How does an antibody grip a surface where acidic side chains sit right beside greasy ones? Burying the hydrophobic groups pays, but a carboxylate stripped of water needs a polar partner in return. That was the problem posed by this site, a patch of helices and strands on a plasmid stabilization protein from Verrucomicrobiae.

Here is the target: MLDFQFHPEADREADHEFDYLRIHGGDIVASRFLDALEHAIHSCRSHPLLYRMFDKNIRRVILHKPFGEYYLPFVVLDKTIYILAVAHAKRKPFYWRDRLGDTKSL

And here is the starting antibody Fv: VH: EVQLQESGPSLVKPSQTLSLTCSVTGDYKGFVLWNWIRKFPGNKLEYMGYITSTGYERYNPSLKSRISITRDTSKNQYYLQLNSVTTEDTATYYCARSKFSISNLYWGQGTTLTVSS VL: DVLMTQTPLSLPVSLGDQASISCRSSQSLLFIKDLTFLEWYLQKPGQSPKLLIYKVSNRASGVPDRFSGSGSGTDFTLKISRVEAEDLGVYYCFQGLYFPPTFGAGTKLELK

The two are predicted to dock like this:
């Protein structure tokens, strides 16, 4: 199982989405989102190469139902998963792409 | 504001199991890691492991056969158990909060546990 | 495990001195591009450790600007430009990039 790191903005996005779901859907919904998020992280750490490349070297894991509108774009770096975002599908596609920086140095 | 308080016995006999509690107050909701770290006599620090609020756990391989970290979310408590202790497990034990990464640790007060016959 | 070698282990100073503490890691802490995961903690007498510096050179909230961190790759330095009494205690370098996280052995900053 690989190590993982979050981009600082991915941390903020996770907090923001948790708070949004808690306010509008209640504590039970927010707790289930947290479960889905942690499960997705665990899954991509355990089996990173099962997630096909989605954009160049960037892969994604989609959160399980009912949170299928959320996904985690990530890259595999040597011994570590780098999670770029906690993204909602309604946001601008690839808005998180420049969080990776210069991909030629990978 | 999040507050962390470790508690448990101050003395345990060799070969027994140590059990400590981290009590958390304040708003800690979201994806966080609840870490356990110990400080030996002589000031050496050792990372022990973590649990998430939802129950995913990871342990230092050096402790893997002896360590267990558990939780009770209704009480906002996180528990450390270390089996088959020796005098070399005498230390001050801390719980510490971090975000998704094991970084920017926010430490509890610490509790000292002595292993002695 | 990533070995963190910290020198010196004891650093006696007079108030107002400049102090310098070295930390060397057994492998690079550069994660990607400019993200290097090296932290410094200070444990004052009778207190818990507190974050001082993160990502090599960023001061945590409330940390005075007399503290500065520098370095790259495997070699890192913490400097205190003018030591004050409140700076006394044990300093640890720390990496959480590779599991298990590891600490340096500590540097005790103490009065001569």
């Amino acid at each position: 199982m690989l190590d993982f790191q979050f981009h600082p903005e991915a941390d903020r996005e996770a907090d923001h989405e948790f708070d949004y779901l808690r306010i509008h859907g209640g504590d039970i919904v927010a707790s289930r989102f947290l479960d889905a998020l942690e499960h997705a992280i665990h899954s991509c750490r355990s089996h990173p190469l099962l997630y096909r490349m989605f954009d160049k070297n960037i892969r994604r894991v989609i959160l399980h139902k009912p949170f299928g509108e959320y996904y985690l774009p990530f890259v595999v770096l040597d011994k570590t998963i780098y999670i770029l975002a906690v993204a909602h599908a309604k946001r601008k596609p690839f808005y998180w792409r420049d969080r990776l920086g210069d991909t030629k140095s990978l | 504001e999040v507050q962390l308080q470790e508690s448990g016995p101050s003395l345990v006999k060799p070969s027994q199991t140590l059990s400590l509690t981290c009590s958390v107050t304040g708003d800690y909701k979201g994806f966080v890691l609840w870490n356990w770290i110990r400080k030996f006599p002589g000031n050496k620090l050792e990372y022990m492991g973590y649990i998430t609020s939802t129950g995913y756990e990871r342990y230092n391989p050096s402790l893997k056969s002896r360590i267990s970290i558990t939780r009770d979310t209704s009480k906002n408590q996180y528990y450390l158990q270390l089996n088959s202790v020796t005098t070399e497990d005498t230390a001050t034990y801390y719980c510490a909060r971090s975000k998704f990464s094991i970084s920017n640790l926010y430490w509890g007060q610490g509790t000292t546990l002595t292993v002695s016959s | 495990d990533v070995l963190m070698t910290q020198t010196p282990l004891s650093l006696p100073v007079s108030l107002g001195d400049q102090a310098s503490i070295s930390c060397r890691s057994s492998q690079s802490l550069l994660f990607i591009k400019d993200l290097t995961f090296l932290e410094w903690y200070l444990q004052k007498p009778g207190q818990s450790p507190k974050l001082l510096i993160y990502k090599v050179s960023n001061r945590a909230s409330g940390v005075p600007d007399r503290f500065s961190g520098s370095g790259s790759g495997t070699d890192f330095t913490l400097k205190i430009s003018r030591v004050e009494a409140e700076d006394l205690g044990v300093y640890y370098c720390f990496q959480g990039l590779y599991f298990p996280p590891t600490f340096g052995a500590g540097t005790k900053l103490e009065l001569k």

Every structure was predicted, and every verdict on binding was computed from those structures, never measured. Numbering runs sequentially along each chain. Binder residues are labelled heavy or light, and unlabelled residues are the target's. Each candidate was built on, and compared with, the best design so far, which we'll call the template.

## Candidate 1: heavy I102T

We began in CDR-H3, where heavy I102 made no steady contact with the target. The change seemed to hurt predicted binding badly, and we kept the starting template. The variant could not be placed reliably, and the contacts don't say why. Perhaps the isoleucine supported the loop's shape.

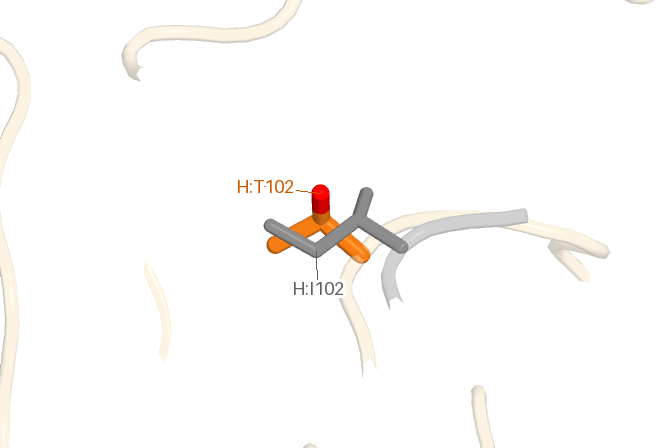
Heavy I102T, with the old side chain gray and the new one orange; target residues, blue in these close-ups, are too distant to appear here. Here and below, any dashes link polar atoms that lie close in one sampled model; the text counts only contacts that most of the models share.

## Candidate 2: heavy F31L

Heavy F31, in CDR-H1, rested against E38 and I41 on a target helix. The leucine variant was predicted to bind better and became the template. It touched F6, L37 and E38, while light L35 reached P8 and heavy K99 lost its salt bridge to D15. A smaller, branched side chain probably fitted more easily between strand and helix.

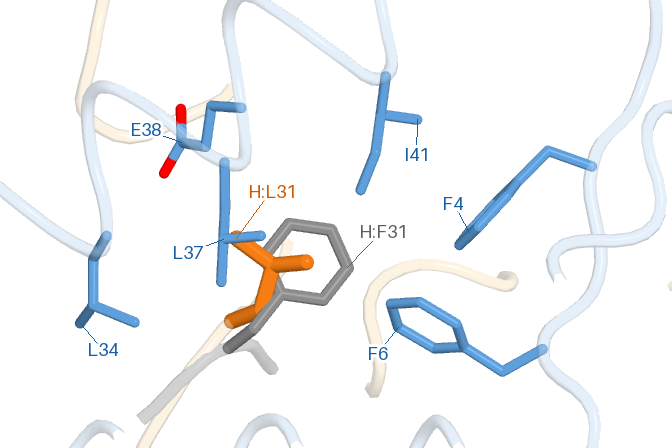
Heavy F31L among F4, F6, L34, L37, E38 and I41.

## Candidate 3: heavy S53F/T54A/Y56D and light K33N

In CDR-H2, heavy S53 grazed E38, heavy T54 hydrogen-bonded to E38 and touched D35 and H39, and heavy Y56 lay against H39 and H42, hydrogen-bonding to the former. Light K33 formed a salt bridge with D102.

The modelled complex held about as well as before, so the template stayed. Heavy F53 found S31 and L34, heavy A54 kept a backbone bond to E38, and light N33 bonded to the backbone of R99 and G101. But heavy D56 put a negative charge near E38. Gains and losses may have cancelled.

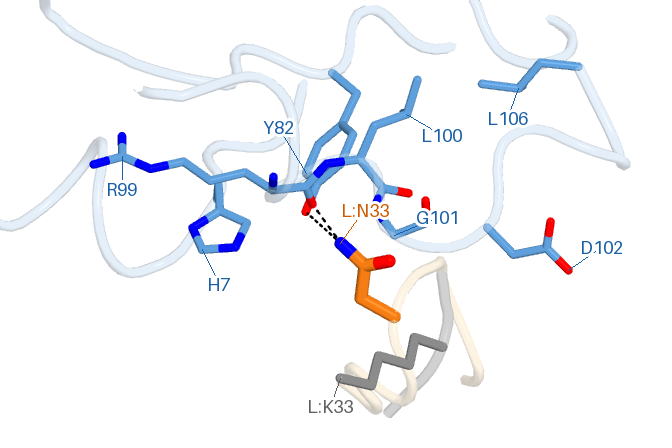
Light K33N with H7, Y82, R99 to D102, and L106.

## Candidate 4: heavy Y56F

This change removed just the hydroxyl from the tyrosine that met H39 and H42. The predicted hold loosened sharply, and the change was dropped. The ring now touched E38 and H42, the binder shifted, and the heavy T54 backbone bond to E38 and heavy K99 salt bridge to D11 disappeared. The hydroxyl may have helped position this template.

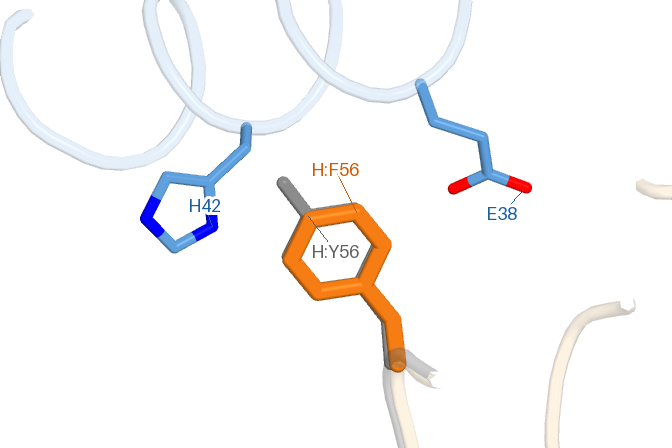
Heavy Y56F beside E38 and H42, with the old binder laid onto the new pose.

## Candidate 5: heavy G30N/S101G and light F37M/F99W

Heavy G30 brushed F18 and L34, and heavy S101 brushed F4 and Q5. Light F37 leaned on Q5, and the light F99 backbone bonded to D3. Carrying these changes, the binder made a far weaker predicted interaction than the template, which we kept. No dependable arrangement emerged, so we could not single out a cause.

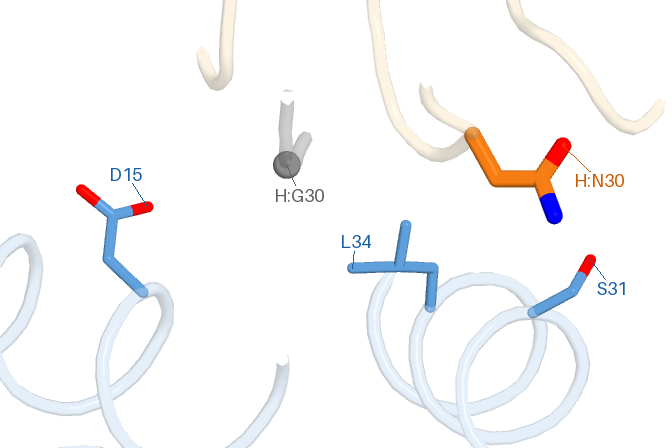
Heavy G30N near D15, S31 and L34, with the variant laid onto the earlier pose.

## Candidate 6: light F31L

Over in CDR-L1, light F31 covered Q5, L77, T80 and Y82 on the target's strands. The change seemed to help modelled binding and was carried forward. Leucine touched the same residues, and heavy S101 gained a hydrogen bond to Q5. Trimming the ring may have let neighbouring loops settle against the strand.

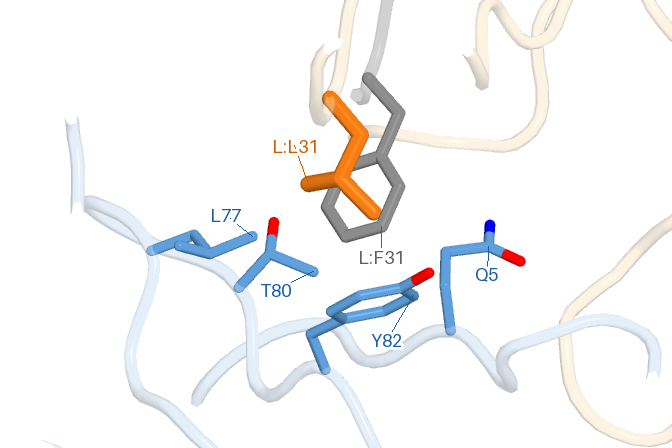
Light F31L against Q5, L77, T80 and Y82.

## Candidate 7: heavy G30A

Heavy G30 made only glancing contact with F18 and L34. The alanine variant was predicted to bind worse and was set aside. Alanine merely skimmed L34, and heavy R58 lost its contact and backbone hydrogen bond with M1. The added methyl apparently bought nothing in this setting, though the distant loss is unexplained.

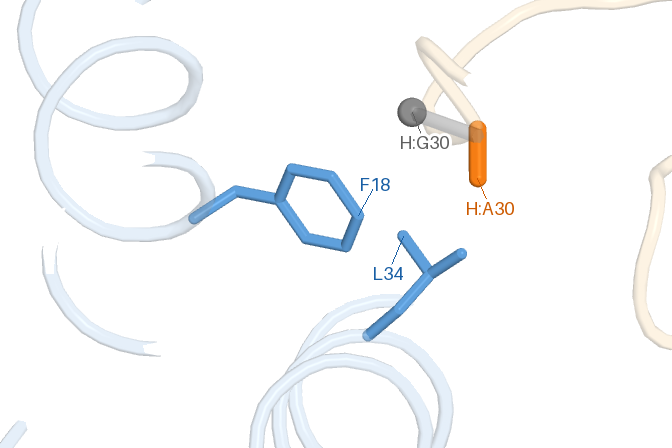
Heavy G30A near F18 and L34.

## Candidate 8: heavy K29S/G30A/T54A and light P101F

Heavy K29 lay on F18, heavy G30 skimmed F18 and L34, and heavy T54 touched D35 and bonded to E38 through both side chain and backbone. Light P101 had no steady target contact. With these changes together, the predicted complex strengthened, giving a new template.

Heavy S29 only grazed D15, while heavy A30 took over the F18 contact and made a backbone bond to D15. Heavy A54 kept its backbone bond to E38, light F101 found no steady partner, and heavy F100 gained a backbone-to-backbone bond with F6. Heavy Y56 lost its bond to H39, so that bond was not indispensable.

Notice that heavy G30A had fared worse alone. Shortening its neighbour may have made room, but no single change can take the credit.

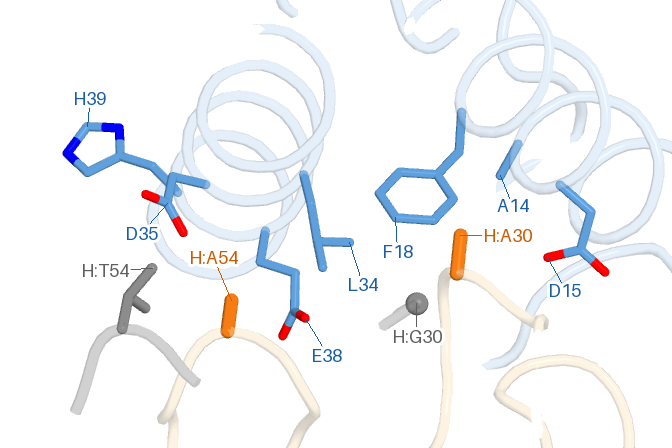
Heavy T54A and G30A with A14, D15, F18, L34, D35, E38 and H39.

## Candidate 9: heavy S29N/T52R/K99Y and light K33L

Heavy S29 grazed D15, heavy T52 hydrogen-bonded to E38, heavy K99 formed salt bridges with D11 and D15, and light K33 touched G101. The modelled hold became much looser, and the template stood. The prediction gave no trustworthy placement. Removing the lysine's charge or crowding E38 with arginine could have contributed, but neither was isolated.

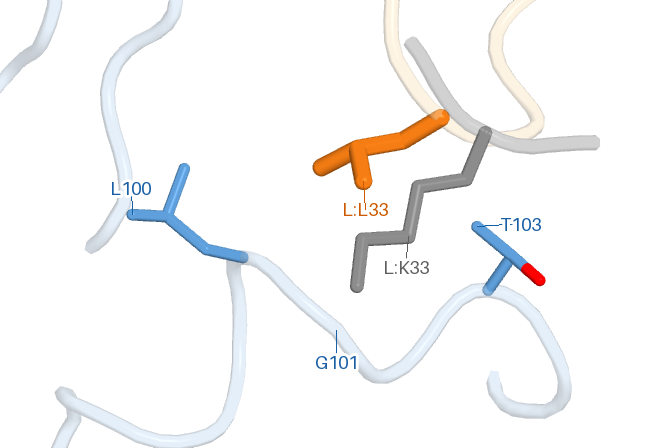
Light K33L near L100, G101 and T103, with the variant laid onto the earlier pose.

## Candidate 10: light F99Y

Light F99, in CDR-L3, bonded to D3 through its backbone. With tyrosine there, the predicted interaction roughly matched the template's, and we did not adopt it. The bond faded to a slight contact and heavy S101 left P8, suggesting that neither contact was decisive.

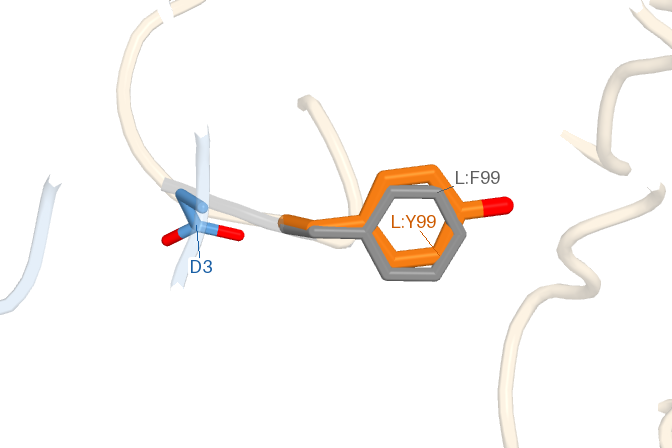
Light F99Y beside D3.

## Candidate 11: heavy A54G

Heavy A54 met E38 with both close contact and a backbone bond. The change seemed not to matter for predicted binding, so alanine stayed. Glycine kept the bond, although heavy G54, T52 and F100 no longer pressed against E38. The backbone probably did the useful work here.

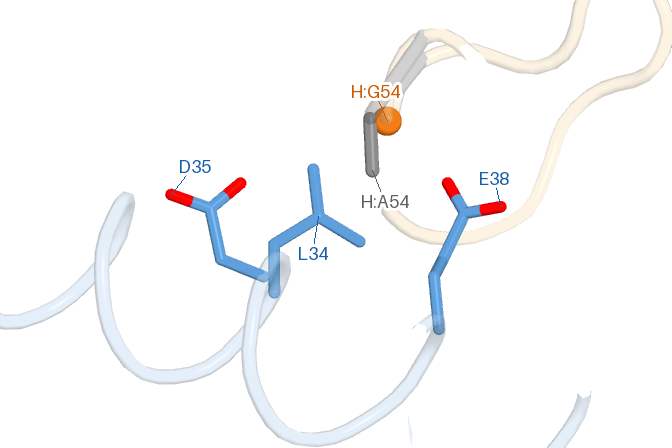
Heavy A54G with L34, D35 and E38.

## Candidate 12: heavy Y28F

Heavy Y28 sat at the fringe of CDR-H1, just brushing F18. The variant was predicted to bind no differently, leaving the template in place. Phenylalanine brushed F18 too, so this hydroxyl apparently had no job at the interface.

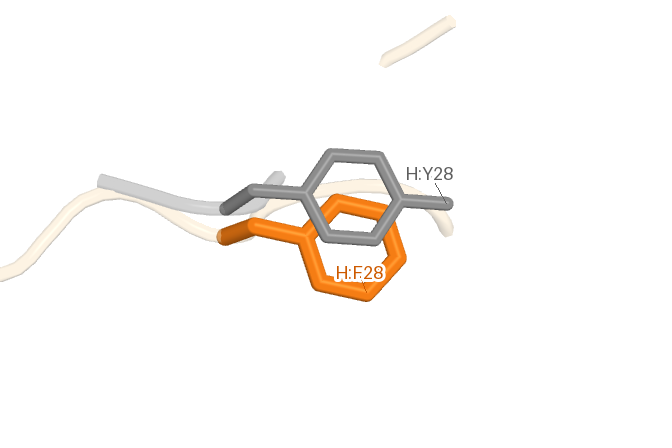
Heavy Y28F, with no target residue near enough to draw.

## Candidate 13: heavy Y56M/K99R/F100I and light F37L

Heavy Y56 lay along E38, H39 and H42, and heavy K99 paired with D11 and D15. Heavy F100 contacted F4, F6, E38 and I41, while light F37 rested on Q5. The computed complex weakened greatly, and these changes were discarded.

The binder moved. Heavy M56 now touched F4, heavy R99 paired only with D11, heavy I100 touched F4, F6 and D11, and light L37 scarcely reached Q5 and P8. Losing so much contact with the E38 helix was a plausible collective cause.

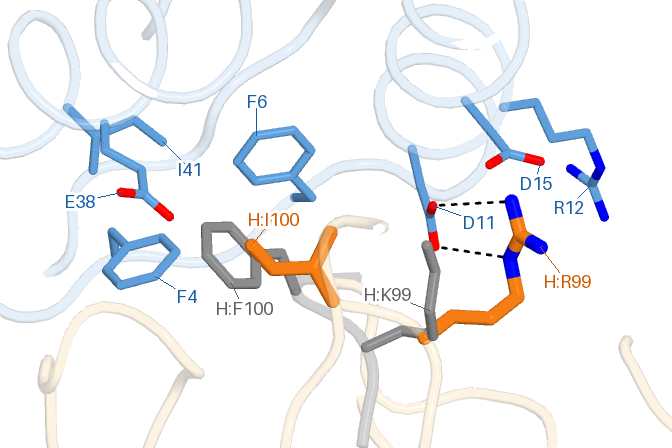
Heavy F100I and K99R among F4, F6, D11, R12, D15, E38 and I41.

## Candidate 14: light G96I

Light G96, in CDR-L3, made a backbone bond to Q5. With isoleucine, the predicted hold was essentially unchanged, and the template stayed. That bond survived, light I32 gained L100, and heavy F100 lost its backbone bond to F6. The new side chain probably pointed away from the target.

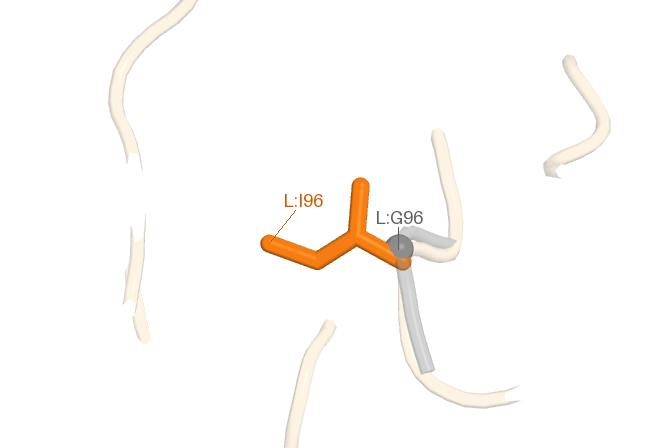
Light G96I, with no target residue within drawing distance.

## Candidate 15: heavy S101W

Heavy S101 nestled against F6, P8 and D11, bonding to D11 through side chain and backbone. Carrying tryptophan, the binder made a far weaker modelled interaction, so serine stayed. The ring touched Q5, F6 and D11 without those bonds, and heavy A30 lost its bond to D15. Bulk likely displaced the loops while depriving the carboxylate of a partner.

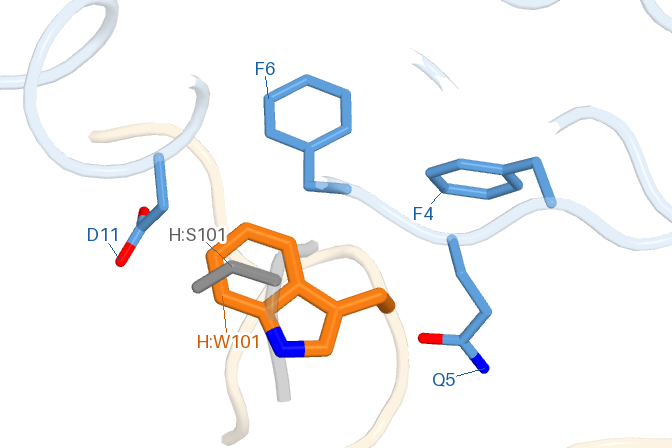
Heavy S101W with F4, Q5, F6 and D11, the old binder laid onto the new pose.

## Candidate 16: heavy T52H

Heavy T52 sat against E38 and hydrogen-bonded to it. The change seemed to hurt predicted binding severely and was not kept. Histidine only skimmed F4 and E38, heavy F100 lost E38 and I41, and heavy K99 lost its salt bridge to D11. The ring probably could not reproduce the short hydroxyl's bonding geometry.

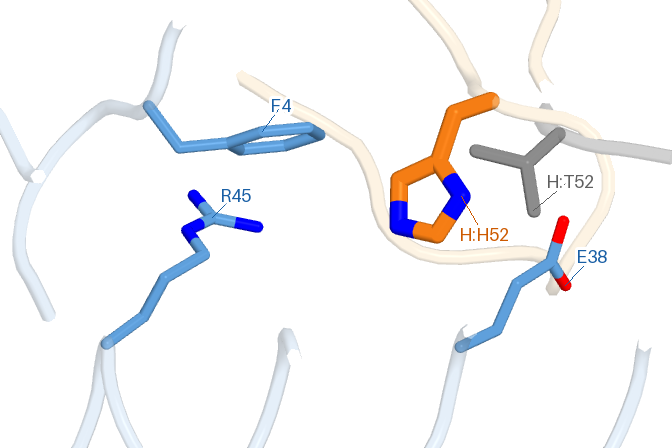
Heavy T52H near F4, E38 and R45.

## Candidate 17: heavy F100W

Heavy F100 spanned strand residues F4 and F6 and helix residues E38 and I41. The tryptophan variant was predicted to bind worse, and the template remained. It kept F4, E38 and I41 but lost F6, backbone bond included, while heavy S101 lost its backbone bond to D11. The larger ring may have nudged the loop off the strand.

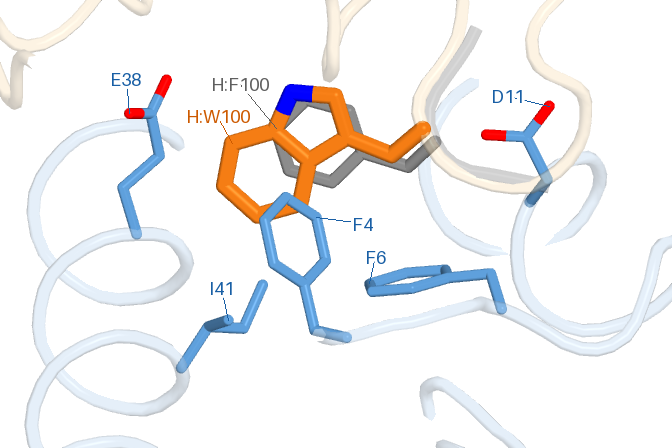
Heavy F100W among F4, F6, D11, E38 and I41.

## Candidate 18: light L97I

Light L97 lightly touched D3, Q5 and T80. The modelled complex stayed about as strong, and leucine was retained. Isoleucine grazed D3 and Q5, and light G96 lost its bond to Q5, apparently at little cost.

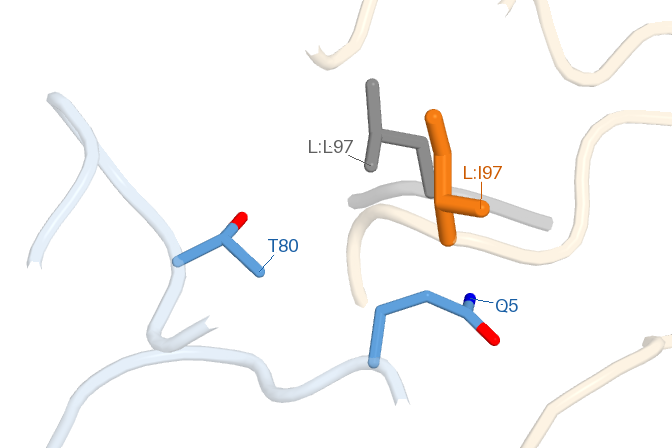
Light L97I near Q5 and T80.

## What the target wants

The best design was candidate 8, carrying heavy K29S/G30A/F31L/T54A and light F31L/P101F. Its interface was confidently modelled, and its predicted binding was far better than the start's.

Here is its sequence: VH: EVQLQESGPSLVKPSQTLSLTCSVTGDYSALVLWNWIRKFPGNKLEYMGYITSAGYERYNPSLKSRISITRDTSKNQYYLQLNSVTTEDTATYYCARSKFSISNLYWGQGTTLTVSS VL: DVLMTQTPLSLPVSLGDQASISCRSSQSLLLIKDLTFLEWYLQKPGQSPKLLIYKVSNRASGVPDRFSGSGSGTDFTLKISRVEAEDLGVYYCFQGLYFPFTFGAGTKLELK

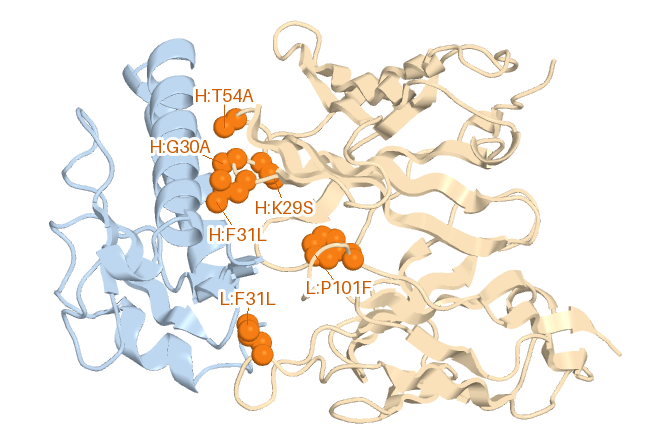
The final complex, with the target pale blue, the binder pale orange and side chains that differ from the start as orange spheres.

So what did the predictions favor? On the hydrophobic surfaces, they favored moderate size: leucine at heavy 31 against F6 and L37, leucine at light 31 over L77 and Y82, and phenylalanine at heavy 100 between F6 and I41.

For the acids, they favored well-placed polar partners: threonine at heavy 52 and the heavy 54 backbone for E38, and serine at heavy 101 for D11. Lysine at heavy 99 paired with D11 and D15, although it was never changed alone. Alanine at heavy 30, against F18, was favored only in company.

They also favored keeping tyrosine at heavy 56 beside H39 and H42, and isoleucine at heavy 102 despite its lack of steady contact. Heavy 28 and light 96, 97 and 99 tolerated the changes tried. What they counselled against was larger rings at heavy 52, 100 and 101, where added bulk cost hydrogen bonds to the target.